# An antibody Fv against a DUF4253 domain-containing protein

The binder covers a surface of strands and loops on its target, a DUF4253 domain-containing protein from Cyanobacteriota. Hydrophobic side chains lie there among asparagines, lysines and acidic residues.

Target sequence: MVQRIEEILGNTITEYTPNAIKFQGLSLATLEEIVKDGHTTTSASFNAAPSVGLFIEFGQRCQEKGLIVNFDGVAFTKTDNPDLVVDAITVIGVEDLDFVGEFVKFVWGCDELEINSQKLYAWWD

Starting Fv: VH: QVQLQQWGAGLLKPSETLSLTCAVYGGKFSGYYWSWIRQPPGKGLEWIGEIIDGVSTNYNPSLKSRVTMSVDTSKNQFSLKVSSVTAADTAVYFCAREHWKTDEIDVWGKGTTVTVSS VL: QSVLTQPPSASGTPGQRVSISCSGSSSNIGSNVVWWYQQLPGTAPKLLIFGDDQRPSGVPDRFSGSKSGTSASLAISGLRSEDEADYYCAAWDSSLSAAVFGTGTKVTVL

Modelled complex:
Amino acid sequence: MVQRIEEILGNTITEYTPNAIKFQGLSLATLEEIVKDGHTTTSASFNAAPSVGLFIEFGQRCQEKGLIVNFDGVAFTKTDNPDLVVDAITVIGVEDLDFVGEFVKFVWGCDELEINSQKLYAWWD
Amino acid sequence: QVQLQQWGAGLLKPSETLSLTCAVYGGKFSGYYWSWIRQPPGKGLEWIGEIIDGVSTNYNPSLKSRVTMSVDTSKNQFSLKVSSVTAADTAVYFCAREHWKTDEIDVWGKGTTVTVSS
Amino acid sequence: QSVLTQPPSASGTPGQRVSISCSGSSSNIGSNVVWWYQQLPGTAPKLLIFGDDQRPSGVPDRFSGSKSGTSASLAISGLRSEDEADYYCAAWDSSLSAAVFGTGTKVTVL
């Protein structure tokens, strides 16, 4: 099971720890695959971040608008079935200030927020 | 400094359910494993299980069928239930904090003595 | 049968070095880091060594840990009367999906 999640995460893996795998830049399609394969649930969450399901819903909205979205997070590996969570989101290509407002509402309460011409980014500690 | 404060019923009859609660003060609740460990009189330490809120719960296989752990994030508390107790469950029960990246337990509660009568 | 085995006791006089062994298997010590805990009489355990050989802040450098293969060792140099306690090793066991503690060693200062 840990080997399977490593294959799915691939080059997004940034760190191995004894109890977890950290990743950055995970696509929406891969996150949806991870849920479908049973490596996490839509209710899974870490720290004060939204659940995996809420990140997927927002990511689908980003794709409907032609935006690029990716996710950072952690796969906990103490058991044969890793539990994966999302702790950051990046959105690229936003030109619409109304969408910036939607993003800020979605990520309300995050620990780091970055809004500039290149990206929207939020992270929960 | 992070401190753990624990409480619960100390005297039980066989077949009852043990219920303990641990409150977390002076530190972040999210992003840690919260653990229970017990120590029978004159014996060593036995890990019961751990919970990380929103993620997963792991139980000692020897106890798994009788153990339930839960979290109340609004109160920064976590709880242990052990069903169908016997005299073998007589022990001091400790709550503890475990770092999520490593398996180290770095903060312990003071312990709660639980006695199951014969 | 305990998963991690320690000698039941060890002793020394003040100033001596005492070593405590912890014998495990490939599914625990062989694959995962080792911790050591000190339990003074009537108290909760206290973290003494983590990550095989690292000391938390406030733990004297006369405590040291090491690991080789499926065995680990805690050494106490310059033994002092306040070191009289029970000592436990611990590790995650990947086959059990559980943390396991050693059988415990009572250190006596003569």

Every structure and binding change here is a computational prediction rather than an observation. Binder residues are marked heavy or light, and unmarked residues belong to the target. Numbering is sequential along each chain.

## The heavy-chain loops and their target partners

Problem: Is the starting Fv improved by heavy G31L and heavy Y33S?

Solution: It appears not; predicted binding is far worse. In the starting CDR-H1, the heavy G31 backbone hydrogen-bonds to target N47, and heavy Y33 lies against K78. The mutant has no reliable pose. Leucine may crowd the loop, while serine is probably too short to replace the ring.

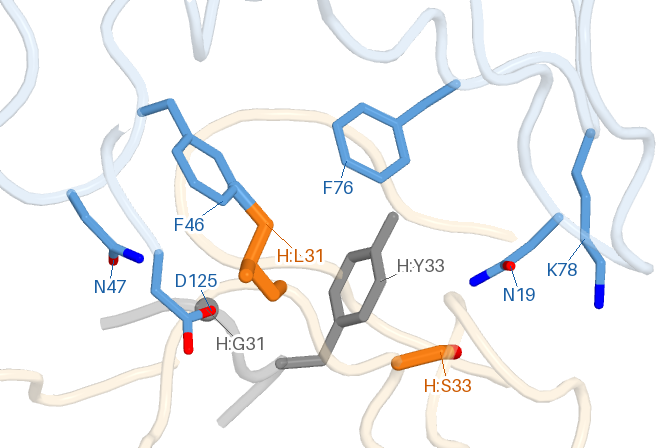
Heavy G31L and Y33S near target N47 and K78, with old side chains gray, new ones orange and target residues blue. Dashes in these pictures mark polar contacts in a single prediction; the discussion ignores those that don't recur across predictions.

Problem: Should we worry about the effect of heavy D53Q, K101E and T102Q on binding?

Solution: No, predicted binding stays about the same, and the starting Fv remains the current lead. Heavy 101 trades a salt bridge with target E15 for one with K22. Either charge leaves a like charge nearby, which may explain the even exchange. Heavy Q102 gains a backbone hydrogen bond to N19, and heavy 53 still only grazes S45.

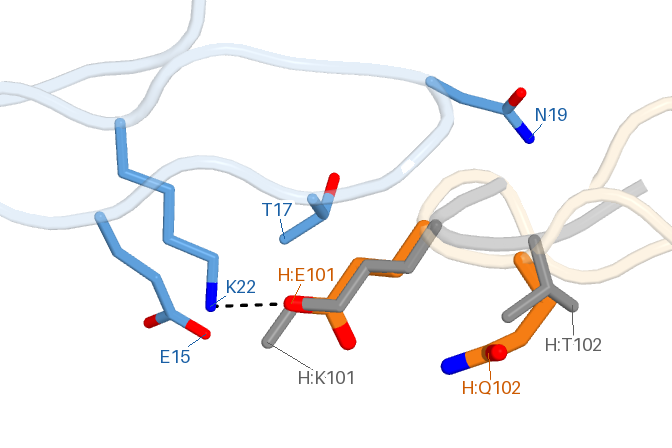
Heavy K101E and T102Q with target E15, T17, N19 and K22.

Problem: Do heavy V55L, E98L and K101L give stronger binding than the current lead?

Solution: No, modelled binding weakens sharply, with no dependable pose. Leucines cannot keep the salt bridges from heavy E98 to target K78 and heavy K101 to E15. Enlarging heavy V55 may also disturb its fit against F76 and D83.

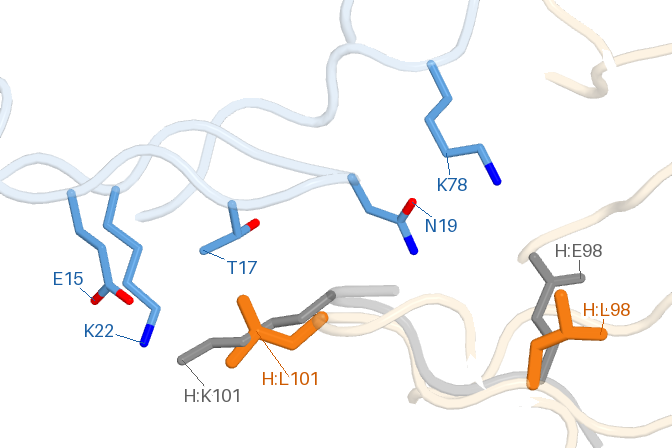
Heavy K101L and E98L near target E15, K22 and K78.

Problem: True or false: heavy S30G, heavy E98Y and light W92Y would boost affinity.

Solution: False; predicted affinity falls steeply. Glycine lacks the hydroxyl that heavy S30 offers target N47, and tyrosine lacks the charge that heavy E98 offers K78. Light W92, also against K78, becomes a smaller ring. Without a settled pose, these costs remain inferences.

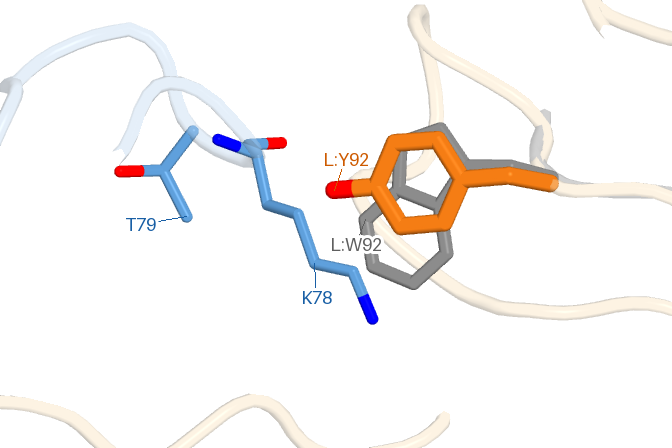
Light W92Y, overlaid on the earlier pose, with target K78 and T79.

Problem: Is the binder improved by heavy Y33W, V55Y and W100L?

Solution: It appears not; computed binding is much worse, and placement is uncertain. Heavy W100 in CDR-H3 spans target A20, K22, F46, V74 and F76, a largely hydrophobic patch that leucine probably underfills. The larger rings at heavy 33 and 55 could also crowd K78 and F76.

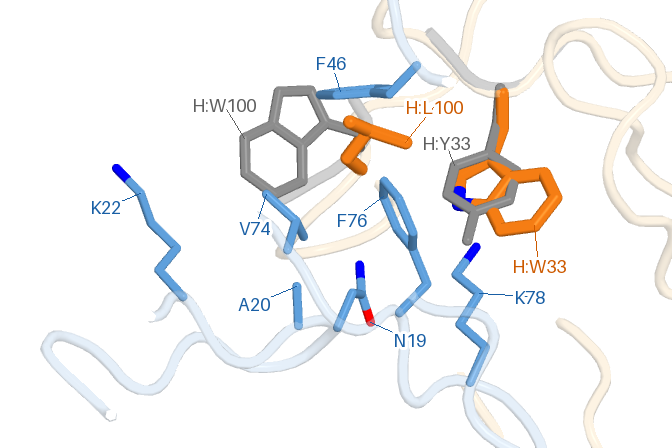
Heavy W100L and Y33W, overlaid on the earlier pose, with target F46, V74, F76 and K78.

Problem: Are heavy G31L, Y33Q and V55R cause for concern?

Solution: Yes, binding is predicted to worsen greatly, and no clear pose emerges. The substitutions add bulk beside target N47, remove the ring against K78 and put a long, charged side chain where valine meets F76. Any of these could be responsible.

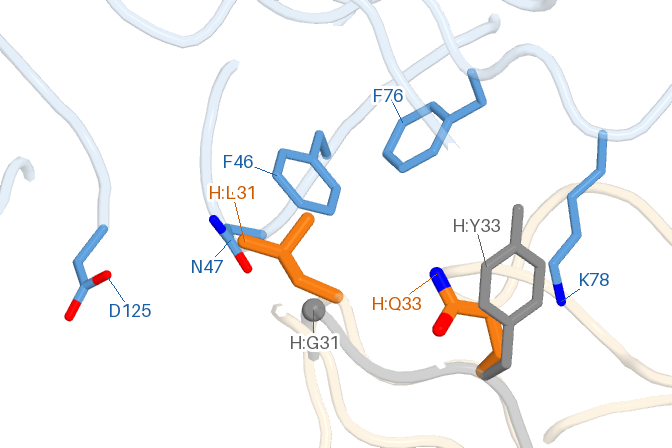
Heavy G31L and Y33Q, overlaid on the earlier pose, near target N47, F76 and K78.

Problem: Do heavy G31T and N58T strengthen binding?

Solution: No, predicted binding is far weaker, without a trustworthy pose. Heavy N58 only brushes target K78 and T79, so suspicion falls on heavy 31, where branched threonine might disrupt the backbone bond to N47. The pair does not isolate that effect.

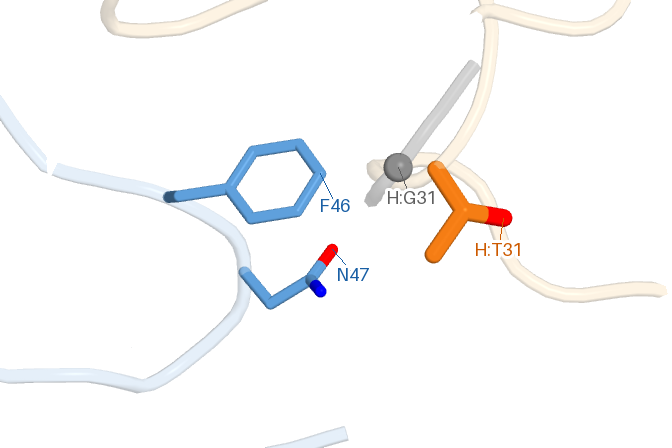
Heavy G31T with target F46 and N47.

Problem: True or false: heavy G31I, E98R and K101F would raise affinity.

Solution: False; computed affinity drops greatly, and the binding geometry is unresolved. Arginine at heavy 98 would presumably repel target K78, the glutamate's salt-bridge partner. The mutant also gives up the charge pair with E15 and the glycine beside N47.

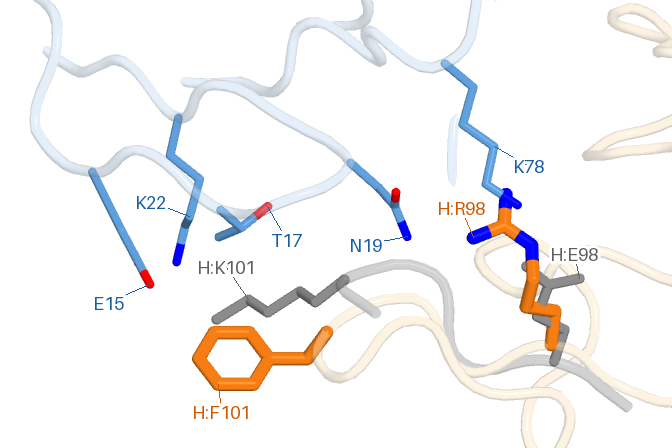
Heavy K101F and E98R, overlaid on the earlier pose, near target E15, K22 and K78.

## Around the target's K78 loop

Problem: Is the binder improved by heavy K101E and light S97I?

Solution: It appears so; predicted binding improves, and this mutant becomes the current lead. In CDR-L3, light S97 hardly reaches the target, whereas isoleucine rests against T79. Heavy 101 again switches its salt bridge from E15 to K22. That switch also occurs in the earlier neutral mutant, so the added packing is a plausible but unproven source of the gain.

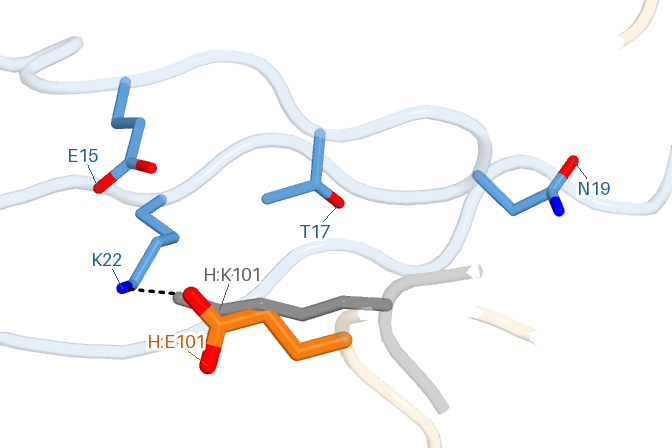
Heavy K101E with target E15, T17, N19 and K22.

Problem: Should we worry about adding heavy S30F and E50L?

Solution: Yes, binding is predicted to worsen. Heavy F30 still touches target N47, and heavy L50 still touches K78 but loses the salt bridge, suggesting that contact cannot replace charge there. Elsewhere, heavy K28 lets go of D125 and heavy D103 loses its hydrogen bond to N19. New heavy Y33 contacts with N19 and F76 apparently do not compensate.

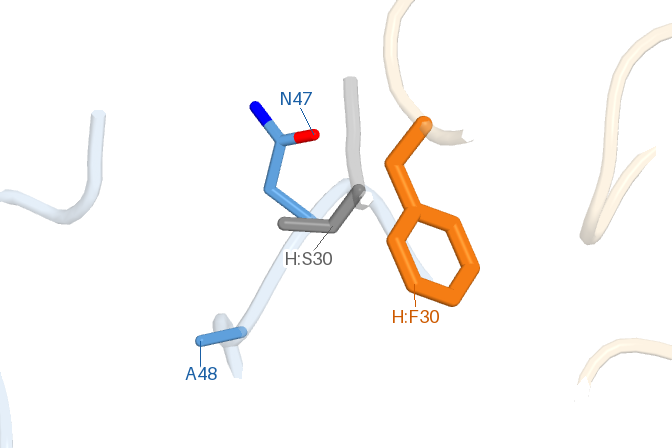
Heavy S30F with target N47 and A48.

## The aromatic patch and surrounding loops

Problem: Do heavy D53H, W100L and E101K give stronger binding than the current lead?

Solution: No, modelled binding is much weaker, and the Fv cannot be placed reliably. Heavy D53 only skims target S45, and lysine at heavy 101 is tolerated in the starting Fv. Losing the tryptophan against F46, V74 and F76 is therefore the likeliest cause.

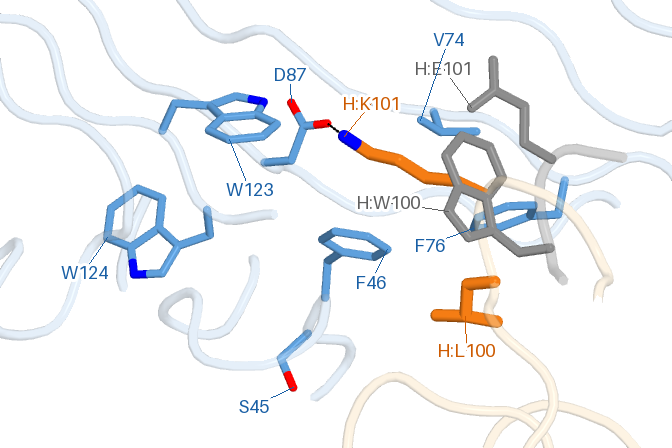
Heavy W100L and E101K with target residues including F46, V74, F76 and W123.

Problem: True or false: heavy I52L, heavy H99D and light V33T would boost affinity.

Solution: True, predicted affinity rises, and all three substitutions join the current lead. Heavy L52 meets target F46 and F76 as isoleucine does, heavy 99 has no lasting contact either way, and light T33 touches P18 less than valine does. These contacts do not explain the gain.

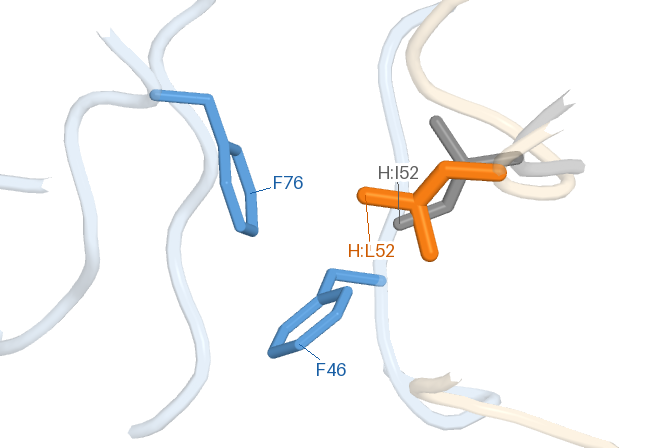
Heavy I52L with target F46 and F76.

Problem: Is the binder improved by heavy E104R, heavy I105M and light S31R?

Solution: It appears so; computed binding strengthens, making this the current lead. Light S31 in CDR-L1 has no stable partner, but the longer, positive arginine forms a salt bridge with target D80. That may account for the gain, although heavy 104 and 105, without steady contacts before or after, could act indirectly.

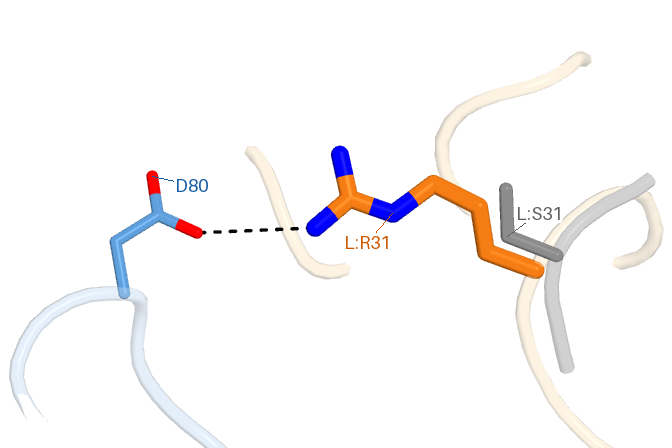
Light S31R with target D80.

Problem: Are heavy L52G, heavy W100I and light R31Y cause for concern?

Solution: Yes, binding is expected to suffer badly, with no convincing pose. Both heavy substitutions strip hydrophobic surface from target F46 and F76, and tyrosine cannot keep the salt bridge to D80. The separate costs are unknown.

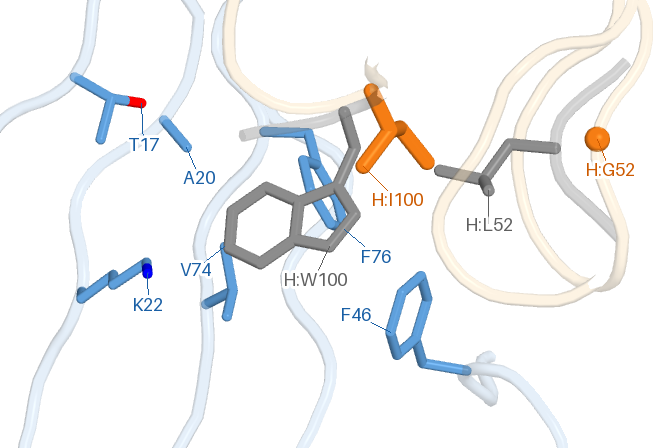
Heavy W100I and L52G with target A20, F46, V74 and F76.

Problem: Do heavy W100R, heavy E101K and light A99G strengthen binding?

Solution: No, predicted binding weakens greatly, leaving the pose undetermined. Arginine probably suits the tryptophan's hydrophobic patch poorly, and both heavy substitutions add positive charge near target K22, the partner of heavy E101. Light A99 has no regular contact to lose.

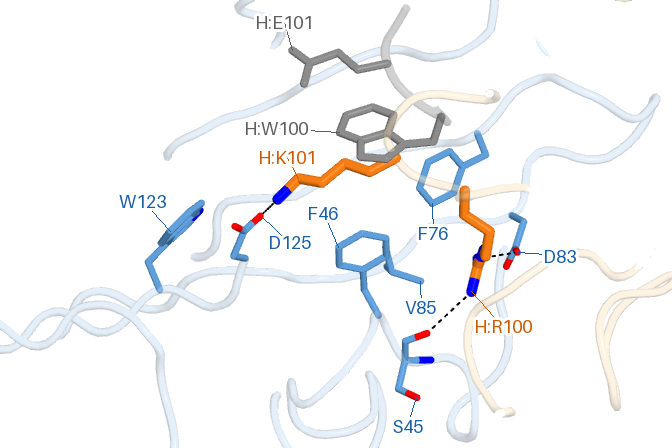
Heavy W100R and E101K with target residues including F46, F76, D83 and D125.

Problem: True or false: heavy G54N, heavy V55Y and light I97S would raise affinity.

Solution: False; modelled affinity is far lower. Heavy 54 in CDR-H2 loses its backbone-to-backbone hydrogen bond with target S45. Heavy Y55 only grazes F46, F76 and D83, where valine sits snugly, suggesting that this turn has little spare room. Light S97 gives up the packing on T79. Heavy E101 gains backbone hydrogen bonds with T17 and N19, while heavy D103 leaves P18.

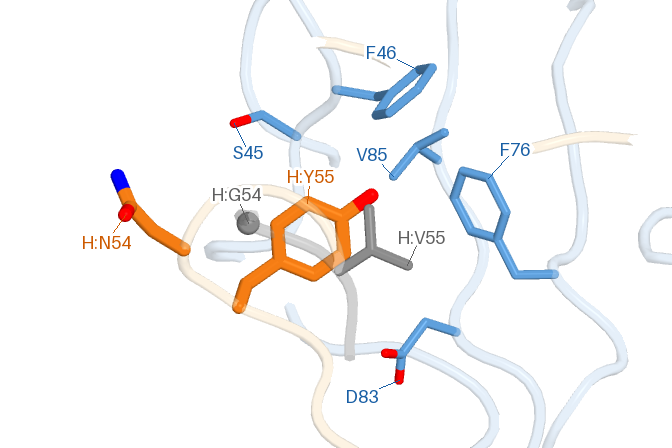
Heavy V55Y and G54N near target S45, F46, F76 and D83, with the old binder overlaid on the new pose.

Problem: Is the binder improved by heavy S30Q, S56K and D103H?

Solution: It appears not; predicted binding is far poorer, with no firm placement. Heavy D103 lies against target P18 and hydrogen-bonds to N19, a fit that bulkier histidine may not reproduce. Lengthening heavy S30 beside N47, or heavy S56 near D83, could also contribute.

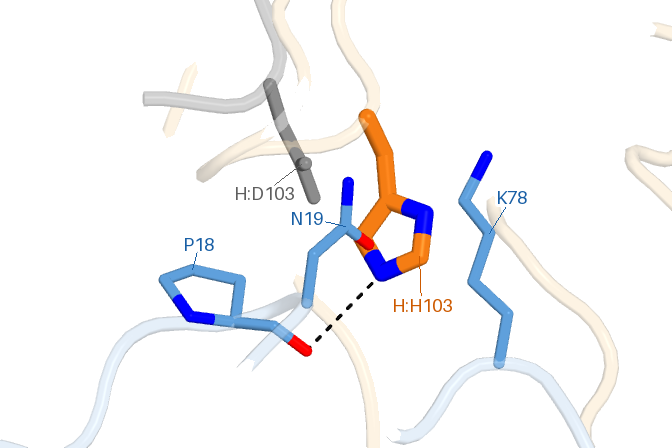
Heavy D103H with target P18, N19 and K78.

## The whole interface

The best design carries heavy I52L, H99D, K101E, E104R and I105M with light S31R, V33T and S97I. It has a well-defined modelled interface and is predicted to bind far better than the starting Fv.

Final Fv: VH: QVQLQQWGAGLLKPSETLSLTCAVYGGKFSGYYWSWIRQPPGKGLEWIGEILDGVSTNYNPSLKSRVTMSVDTSKNQFSLKVSSVTAADTAVYFCAREDWETDRMDVWGKGTTVTVSS VL: QSVLTQPPSASGTPGQRVSISCSGSSSNIGRNTVWWYQQLPGTAPKLLIFGDDQRPSGVPDRFSGSKSGTSASLAISGLRSEDEADYYCAAWDSSLIAAVFGTGTKVTVL

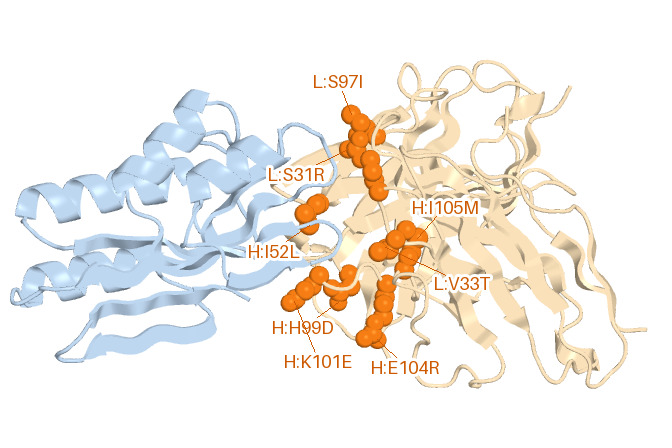
The final complex, with the target pale blue, the binder pale orange and substituted side chains as orange spheres.

The predictions favor tryptophan at heavy 100 over the target's F46, V74 and F76 patch, supported by leucine or isoleucine at heavy 52 and valine at heavy 55. Around target K78, they favor the negative charges of heavy E50 and E98 and the rings of heavy Y33 and light W92. Glycine appears to suit heavy 31 and 54, whose backbones bond to N47 and S45, and aspartate suits heavy 103 beside N19.

At the edge, the favored designs add a hydrophobic side chain at light 97 against T79 and a positive one at light 31 toward D80, while heavy 101 tolerates either charge. Because the substitutions come in groups, each preference is an inference. Taken together, the predictions argue against replacing heavy W100, removing the acids around target K78, or adding bulk at heavy 31, 54 and 55.